The target is a large polyvalent protein associated domain-containing protein from unclassified Desulfobacteraceae, and the sequence used here may be just one domain of it. The binding site runs along an acid-rich helix and onto neighbouring strands and loops that carry aromatic and aliphatic side chains.

Target sequence: MRIDLKEQELTDNLFRVVKEKYPEIEFVKITRSPDDPSHIWINVAVPEDEDRQIELNQFAAEKEHDILLDYGYWISVIPYSVLSAPAKMISENEYAGSHRIF

Starting design, a helical minibinder of 82 residues: KKERRIERLRELLERIIEARGNPKSGELLAFNLKKFLEIHRDEEDDEEIIAILFEFLRDLPDEEVTIFIILQRLIARRRFRQ

Backbone model:
């Protein structure tokens, strides 16, 4: 994956700001959204506590929105499971085919 | 705890309504709504989340289809897990 200098600067800064407030997050990898190559994902390992994850998500979303408004770049902090299950926003139970089991 | 989680959801939905004049902001905020729903796993709150999403559905005309799809998936998922 190729990242220009501005993308790299904004990505590094966003992660640093979120890690400062939520020191328990761990960097995993940078990816581009499969649906939009201009949308950068910072994949991070997040705390197990649901309330902490929600607070982290809201804080990151505010900073992400600031970056979009100020610079025009869409960069998101994405919870990532280090286990084999997909950690993106997509639940496997959201696939249309799985409801037929009932 | 539950009231704080629900307050966060309401705040996010209100921001989506406010951002309708900026398509990129609306898209970012809708993406973050999906993230909130993926993070929130406590089924105890599902009934209140569903009610809140219905409450805001009329005020989110550009996101109406997305919100409706999320609602259908939440309702089906809850019944499937039981």

All structures and effects on binding described here are computed by a model, not measured. At the outset, arginines on the binder's first helix face the target's acids, while its second helix lays Leu28, Phe31, Phe36 and Ile39 across the site. Each step modifies the working design, meaning the best one so far.

Step 1 puts lysine in place of Arg15, methionine in place of Lys34 and tyrosine in place of Ile39. Arg15 forms a salt bridge with the target's Glu62, Ile39 rests on its Gln53, Ile54 and Asn57, and Lys34 has no regular partner. The variant ranks far lower, and the model cannot place it reliably. A shorter basic side chain or a bulky ring could each be responsible.

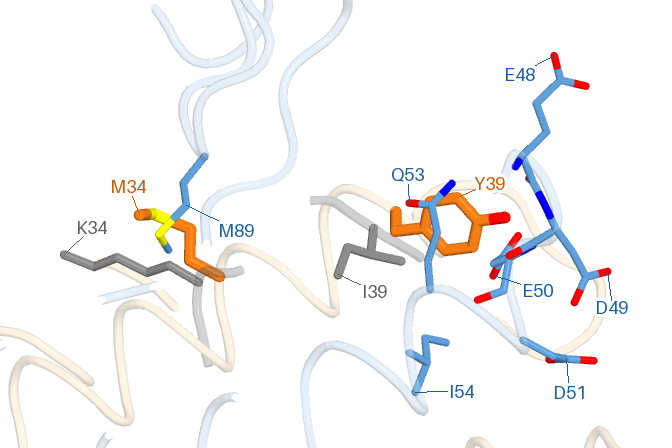
Tyr39 and Met34 overlaid on the earlier pose near the target's Gln53, Ile54 and Met89, with old side chains gray, new ones orange and target residues blue. The close-ups each come from a single predicted structure, whose polar contacts are dashed; the text goes by what most predictions agree on, which may be fewer bonds.

Step 2 tries phenylalanine in place of Leu12, leucine in place of Arg15 and glutamine in place of Arg77. Of these, only Arg15 holds the target, at Glu62. The result scores far below the working design, with no dependable pose. Losing the salt bridge is a plausible cause, though the larger residue at 12 might also disturb the binder's fold.

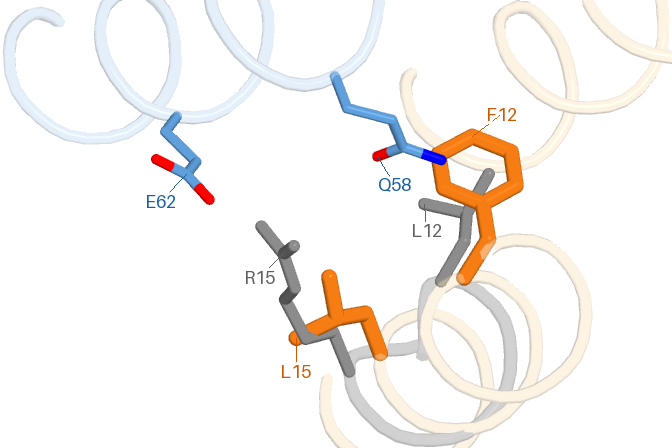
Leu15 and Phe12 overlaid on the earlier pose beside the target's Gln58 and Glu62.

Step 3 brings glutamate in place of Arg4, isoleucine in place of Arg8, and alanine in place of both His40 and Phe80. Arg8 lies against the target's Ile54 and Gln58 and pairs with Glu55. Arg4 grazes that same glutamate, His40 brushes the target's Glu50 and Ile54, and Phe80 makes no lasting contact. By the model, this version is far less likely to bind, and its position is uncertain. Trading two positive charges for one negative charge beside an acidic helix may be the trouble.

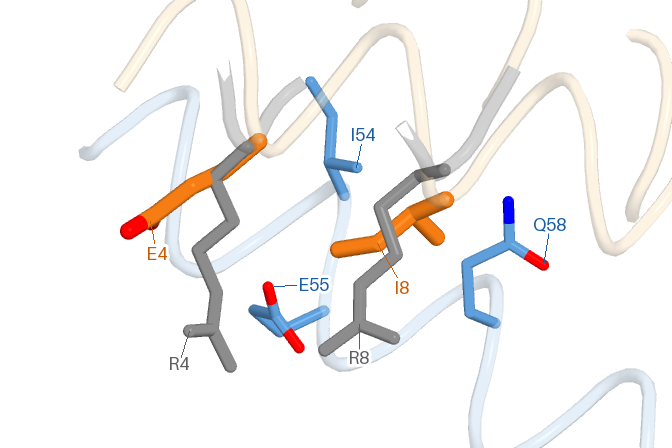
Ile8 and Glu4 overlaid on the earlier pose near the target's Ile54, Glu55 and Gln58.

Step 4 uses isoleucine in place of Arg8, tryptophan in place of Glu11, leucine in place of Ala30 and valine in place of Glu38. Only Arg8 has steady contacts beforehand, including its bridge to the target's Glu55. The design ranks higher, and all four substitutions carry forward. In a shifted pose, Ile8 meets the target's Gln58, Trp11 lies on Glu62 and Val38 just reaches Val82, while Leu30 stays out of contact. Shedding two acids and adding nonpolar surface probably suits this site, though no single substitution can take the credit.

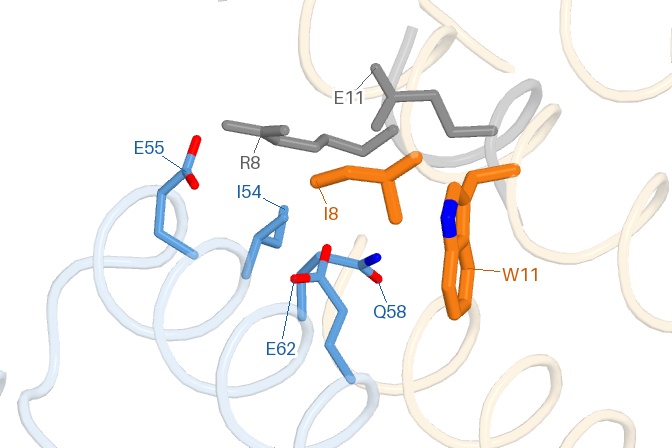
Ile8 and Trp11 with the target's Ile54, Glu55, Gln58 and Glu62.

Step 5 has lysine in place of Arg5, methionine in place of Glu27 and tyrosine in place of Phe31. Arg5 bridges the target's Glu50 and Asp51, Glu27 touches its Trp74 close to the like-charged Asp36, and Phe31 nestles among its His39, Trp41, Trp74 and Ile78. The ranking holds about level, so the working design stays. Met27 removes the charge conflict and Tyr31 adds a hydrogen bond to the target's Trp41, but Lys5 bridges only Glu50. Gains and losses may cancel.

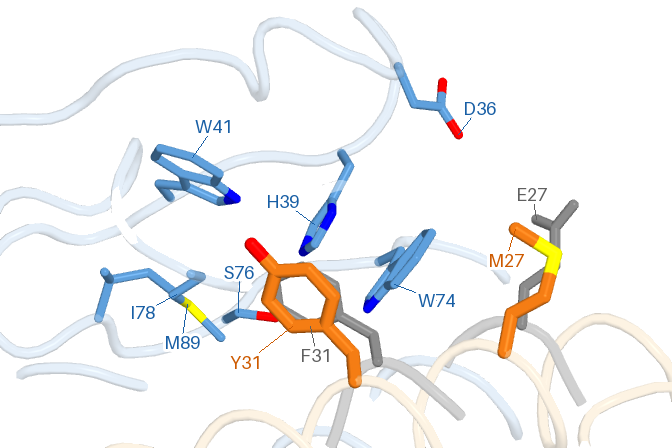
Tyr31 and Met27 with the target's Asp36, His39, Trp41, Trp74 and Ile78.

Step 6 tests glutamine in place of Arg5 alone, changing the residue that pairs with the target's Glu50 and Asp51 and leans on Ile54. The variant scores about even and is not kept. Gln5 hydrogen-bonds to the target's Asp51 and still covers Ile54, suggesting that a neutral polar side chain can do this job.

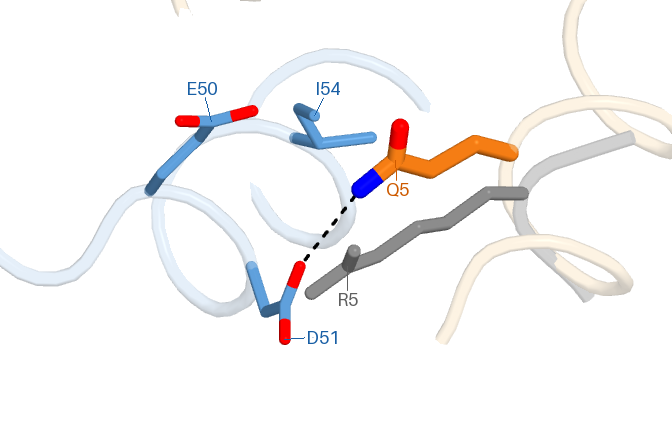
Gln5 beside the target's Glu50, Asp51 and Ile54.

Step 7 installs valine in place of Lys24, glutamine in place of Leu28, threonine in place of Leu29 and tyrosine in place of Lys35. On the target, Lys24 reaches Asp36 and Leu68; Leu28 touches Glu64, His65, Leu68 and Trp74; Leu29 meets His65; and Lys35 bonds with Asn57, Glu64 and the Val77 backbone. This combination ranks far lower and yields no trustworthy pose. Replacing two leucines with polar residues may weaken the second helix's hydrophobic face, but four changes blur the cause.

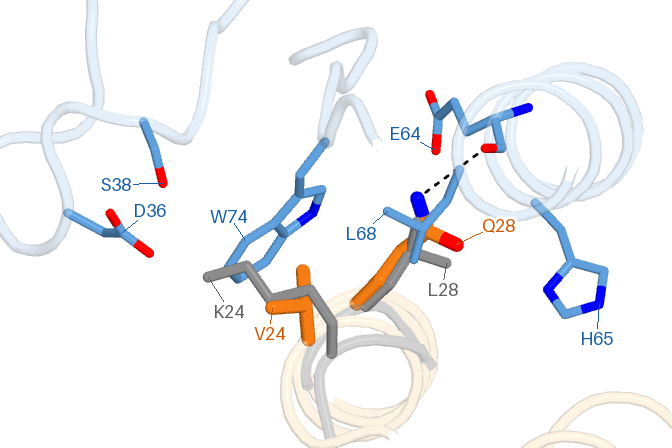
Gln28 and Val24 with the target's Asp36, Glu64, His65, Leu68 and Trp74.

Step 8 puts leucine in place of Lys35, the partner of the target's Asn57, Glu64 and Val77. The model finds this design more likely to bind, and it becomes the working design. Leu35 only brushes the target's Asn57, Val77, Ile78, Pro79 and Ile90, but the pose shifts: the binder's Ile8 gains the target's Ile54 and Glu55, and Arg4 hydrogen-bonds to Gln58. Lysine's polar bonds may not have repaid the cost of holding a charge in such nonpolar surroundings.

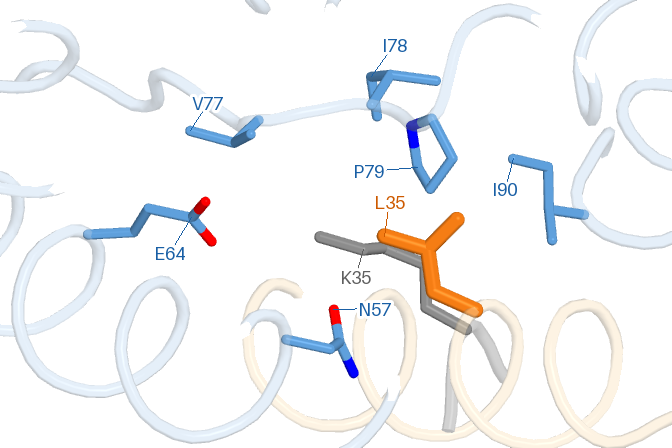
Leu35 among the target's Asn57, Glu64, Val77, Ile78 and Pro79.

Step 9 takes arginine in place of both Lys1 and Lys34, and tryptophan in place of Ile8. Ile8 sits on the target's Ile54, Glu55 and Gln58, Lys1 skims Asp51, and Lys34 has no steady contact. The variant scores below the working design. Trp8 touches the target's Asn57 and Gln58 instead, and the binder's Arg4 and Trp11 both lose Gln58. The broad ring may crowd its neighbours, although it is not tested alone.

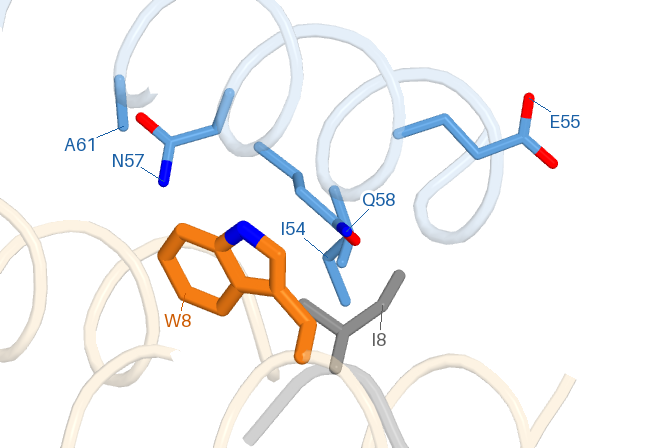
Trp8 against the target's Ile54, Glu55, Asn57 and Gln58.

Step 10 combines histidine in place of Arg5, serine in place of Ile8, tyrosine in place of Asn32 and glutamine in place of Arg41. On the target, Arg5 holds Glu50, Asp51 and Ile54; Ile8 covers Ile54, Glu55 and Gln58; Asn32 touches Asn57, Ala61 and Glu64; and Arg41's backbone bonds to Glu50. Binding is far less likely, by the model, which settles on no convincing pose. Serine offers little packing, and tyrosine may be too large at 32, but neither explanation is isolated.

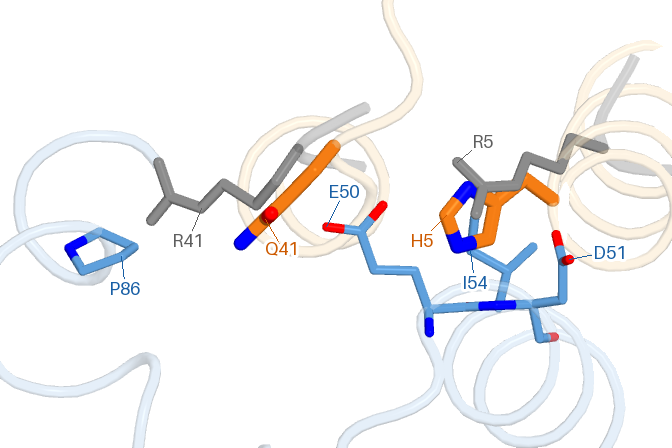
Gln41 and His5 overlaid on the earlier pose near the target's Glu50, Asp51 and Ile54.

Step 11 tries lysine in place of Leu28, which fits between the target's Glu64, His65, Leu68 and Trp74. It ranks lower. Lys28 keeps those neighbours and even adds a salt bridge to Glu64 and a hydrogen bond to the target's Ala61 backbone, while the binder's Ile8 slips off Ile54 and Glu55. This patch seems to prefer compact nonpolar packing to extra polar bonds.

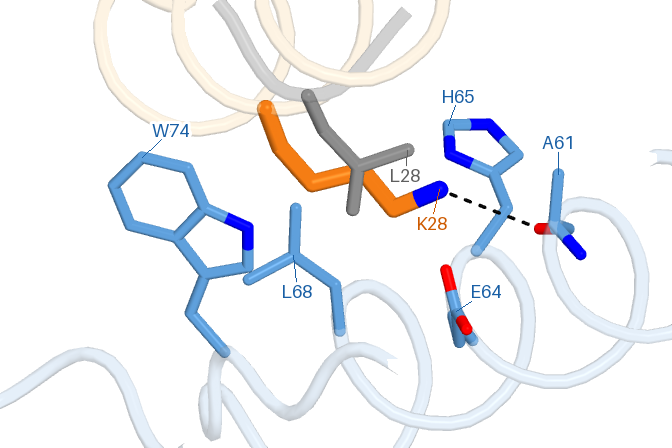
Lys28 with the target's Ala61, Glu64, His65, Leu68 and Trp74.

Step 12 sets tyrosine in place of Leu28, and leucine in place of both Phe36 and Ile39. Leu28 occupies the patch by the target's Leu68 and Trp74, Phe36 covers Ile54, and Ile39 spans Gln53, Ile54, Asn57 and Pro79. The design scores far below the working one. Tyr28 hydrogen-bonds to the target's backbone at Ala61 and His65. Leu36 still reaches Ile54, but Leu39 and Ile8 do not. Extra bulk at 28 and thinner cover over Ile54 could both contribute.

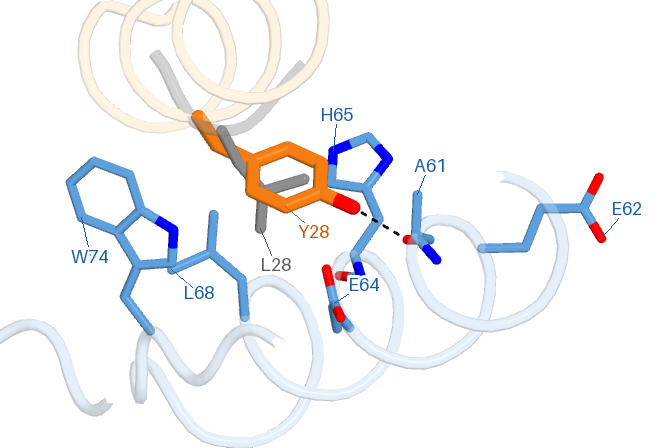
Tyr28 with the target's Ala61, Glu64, His65, Leu68 and Trp74.

Step 13 places lysine in place of Arg79, a fourth-helix residue with no regular target contact. The ranking barely moves, and the substitution is dropped. Lys79 finds no partner either, as might be expected for a like-for-like swap outside the interface.

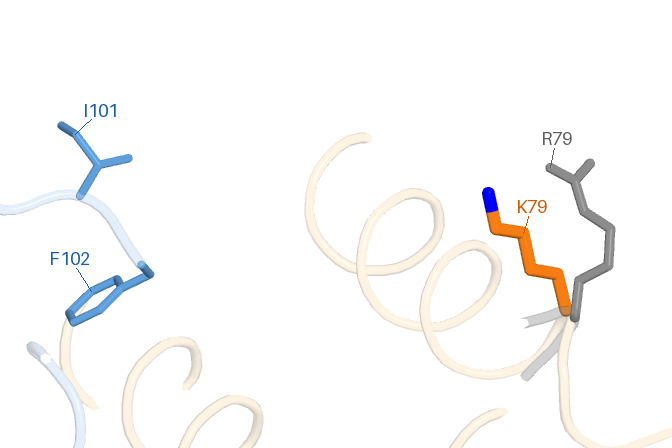
Lys79 with the target's Ile101 and Phe102.

Step 14 introduces histidine in place of Arg73, which lies against the target's Met89 and hydrogen-bonds to its backbone. The variant scores above the working design and replaces it. His73 has no stable contact with the target, while the binder's Phe31 picks up the target's Ser76. These contacts do not clearly explain the gain.

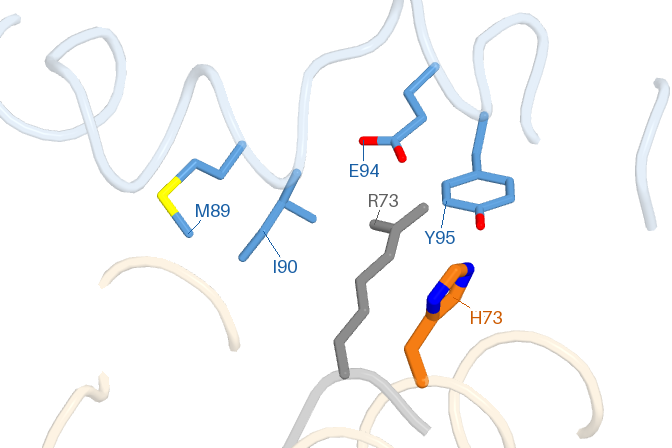
His73 with the target's Met89, Ile90, Glu94 and Tyr95.

Step 15 uses arginine in place of both Ile8 and Lys24, and phenylalanine in place of both Leu29 and Ile39. On the target, Ile8 touches Ile54, Glu55 and Gln58; Lys24 meets Leu68; Leu29 grazes His65; and Ile39 rests on Gln53, Ile54 and Asn57. By the model, binding is about as likely as before, so nothing carries forward. The pose shifts, with Arg8 on the target's Ile54 and Gln58, Arg24 bonding to the Gly72 backbone, Phe29 on His65, and Phe39 moving to Pro79 and Ile90. The binder appears to trade one set of contacts for another.

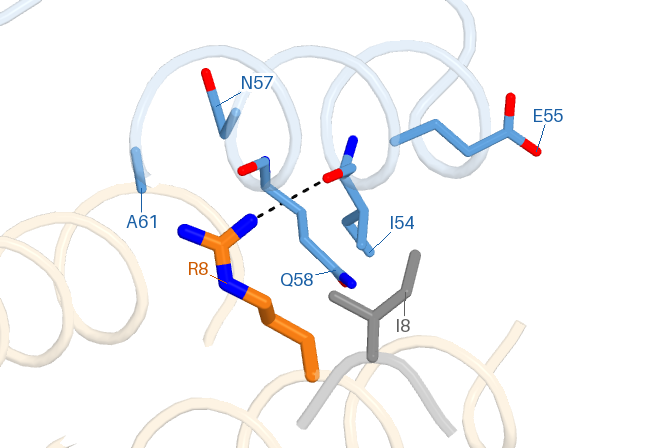
Arg8 beside the target's Ile54, Glu55, Asn57 and Gln58.

Step 16 tests leucine in place of Ile39, the residue on the target's Gln53, Ile54 and Asn57. It ranks about the same and is set aside. Leu39 keeps all three contacts and adds the target's Pro79, so either branching pattern seems to fit.

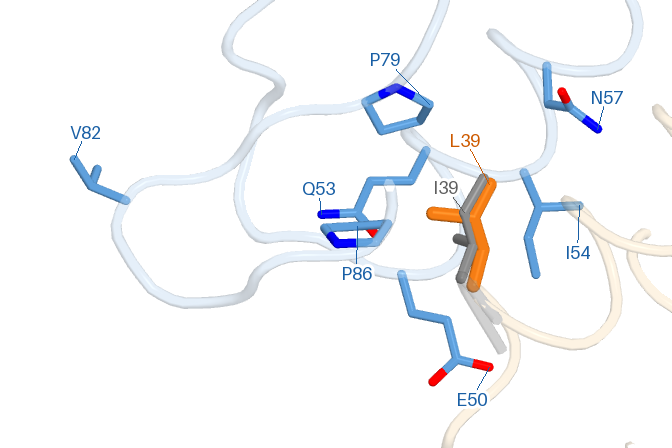
Leu39 with the target's Gln53, Ile54, Asn57 and Pro79.

Step 17 joins leucine in place of Ile39 with alanine in place of His40 and asparagine in place of Asp42. Ile39 has the same three partners, His40 leans on the target's Ile54, and Asp42's backbone bonds to Glu50. This design ranks higher and is kept. Leu39 extends to the target's Pro79 and Val82, Ala40 makes only slight contact, Asn42 preserves the backbone bond, and the binder's Arg41 gains a salt bridge to the target's Glu48. Since Leu39 alone makes little difference, the loop substitutions probably matter, perhaps by removing bulk and a negative charge near the target's acids.

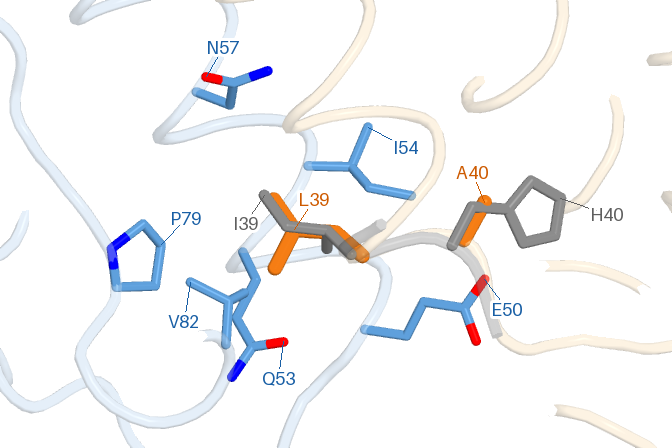
Leu39 and Ala40 with the target's Glu50, Gln53, Ile54, Pro79 and Val82.

That design is the best overall. It ranks far higher than the start and has a confidently predicted interface, carrying Ile8, Trp11, Leu30, Leu35, Val38, Leu39, Ala40, Asn42 and His73.

Final sequence: KKERRIEILRWLLERIIEARGNPKSGELLLFNLKLFLVLARNEEDDEEIIAILFEFLRDLPDEEVTIFIILQHLIARRRFRQ

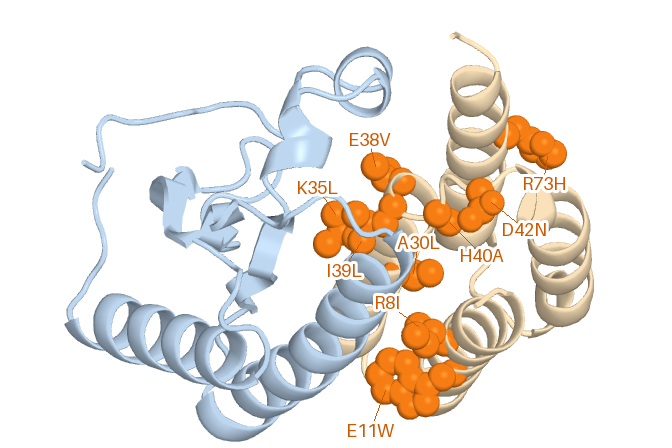
The whole final complex, with the target pale blue, the binder pale orange and side chains that differ from the start as orange spheres.

For this target, the predictions favor a nonpolar face on the binder's second helix. That means leucine at 28 against the target's Leu68 and Trp74, an aromatic ring at 31 by its Trp41, and leucine rather than lysine at 35 by its Ile78. The binder's Phe36 and a leucine or isoleucine at 39 cover the target's Ile54, with Val38 reaching Val82. On the first helix, Ile8 and Trp11 lie along the target's acidic helix, though their support comes from a group of substitutions.

Around this core, the predictions favor basic or neutral polar side chains: arginine or glutamine at binder position 5, Arg15, Asn32, and Arg41 followed by an uncharged residue. Lysine at 28 is the clearest thing to avoid. Tyrosine at 28, tryptophan at 8 and an acid at 4 are also suspect, but appear only in combinations. An added salt bridge is no guarantee of better predicted binding here, especially where a hydrophobic side chain already fits.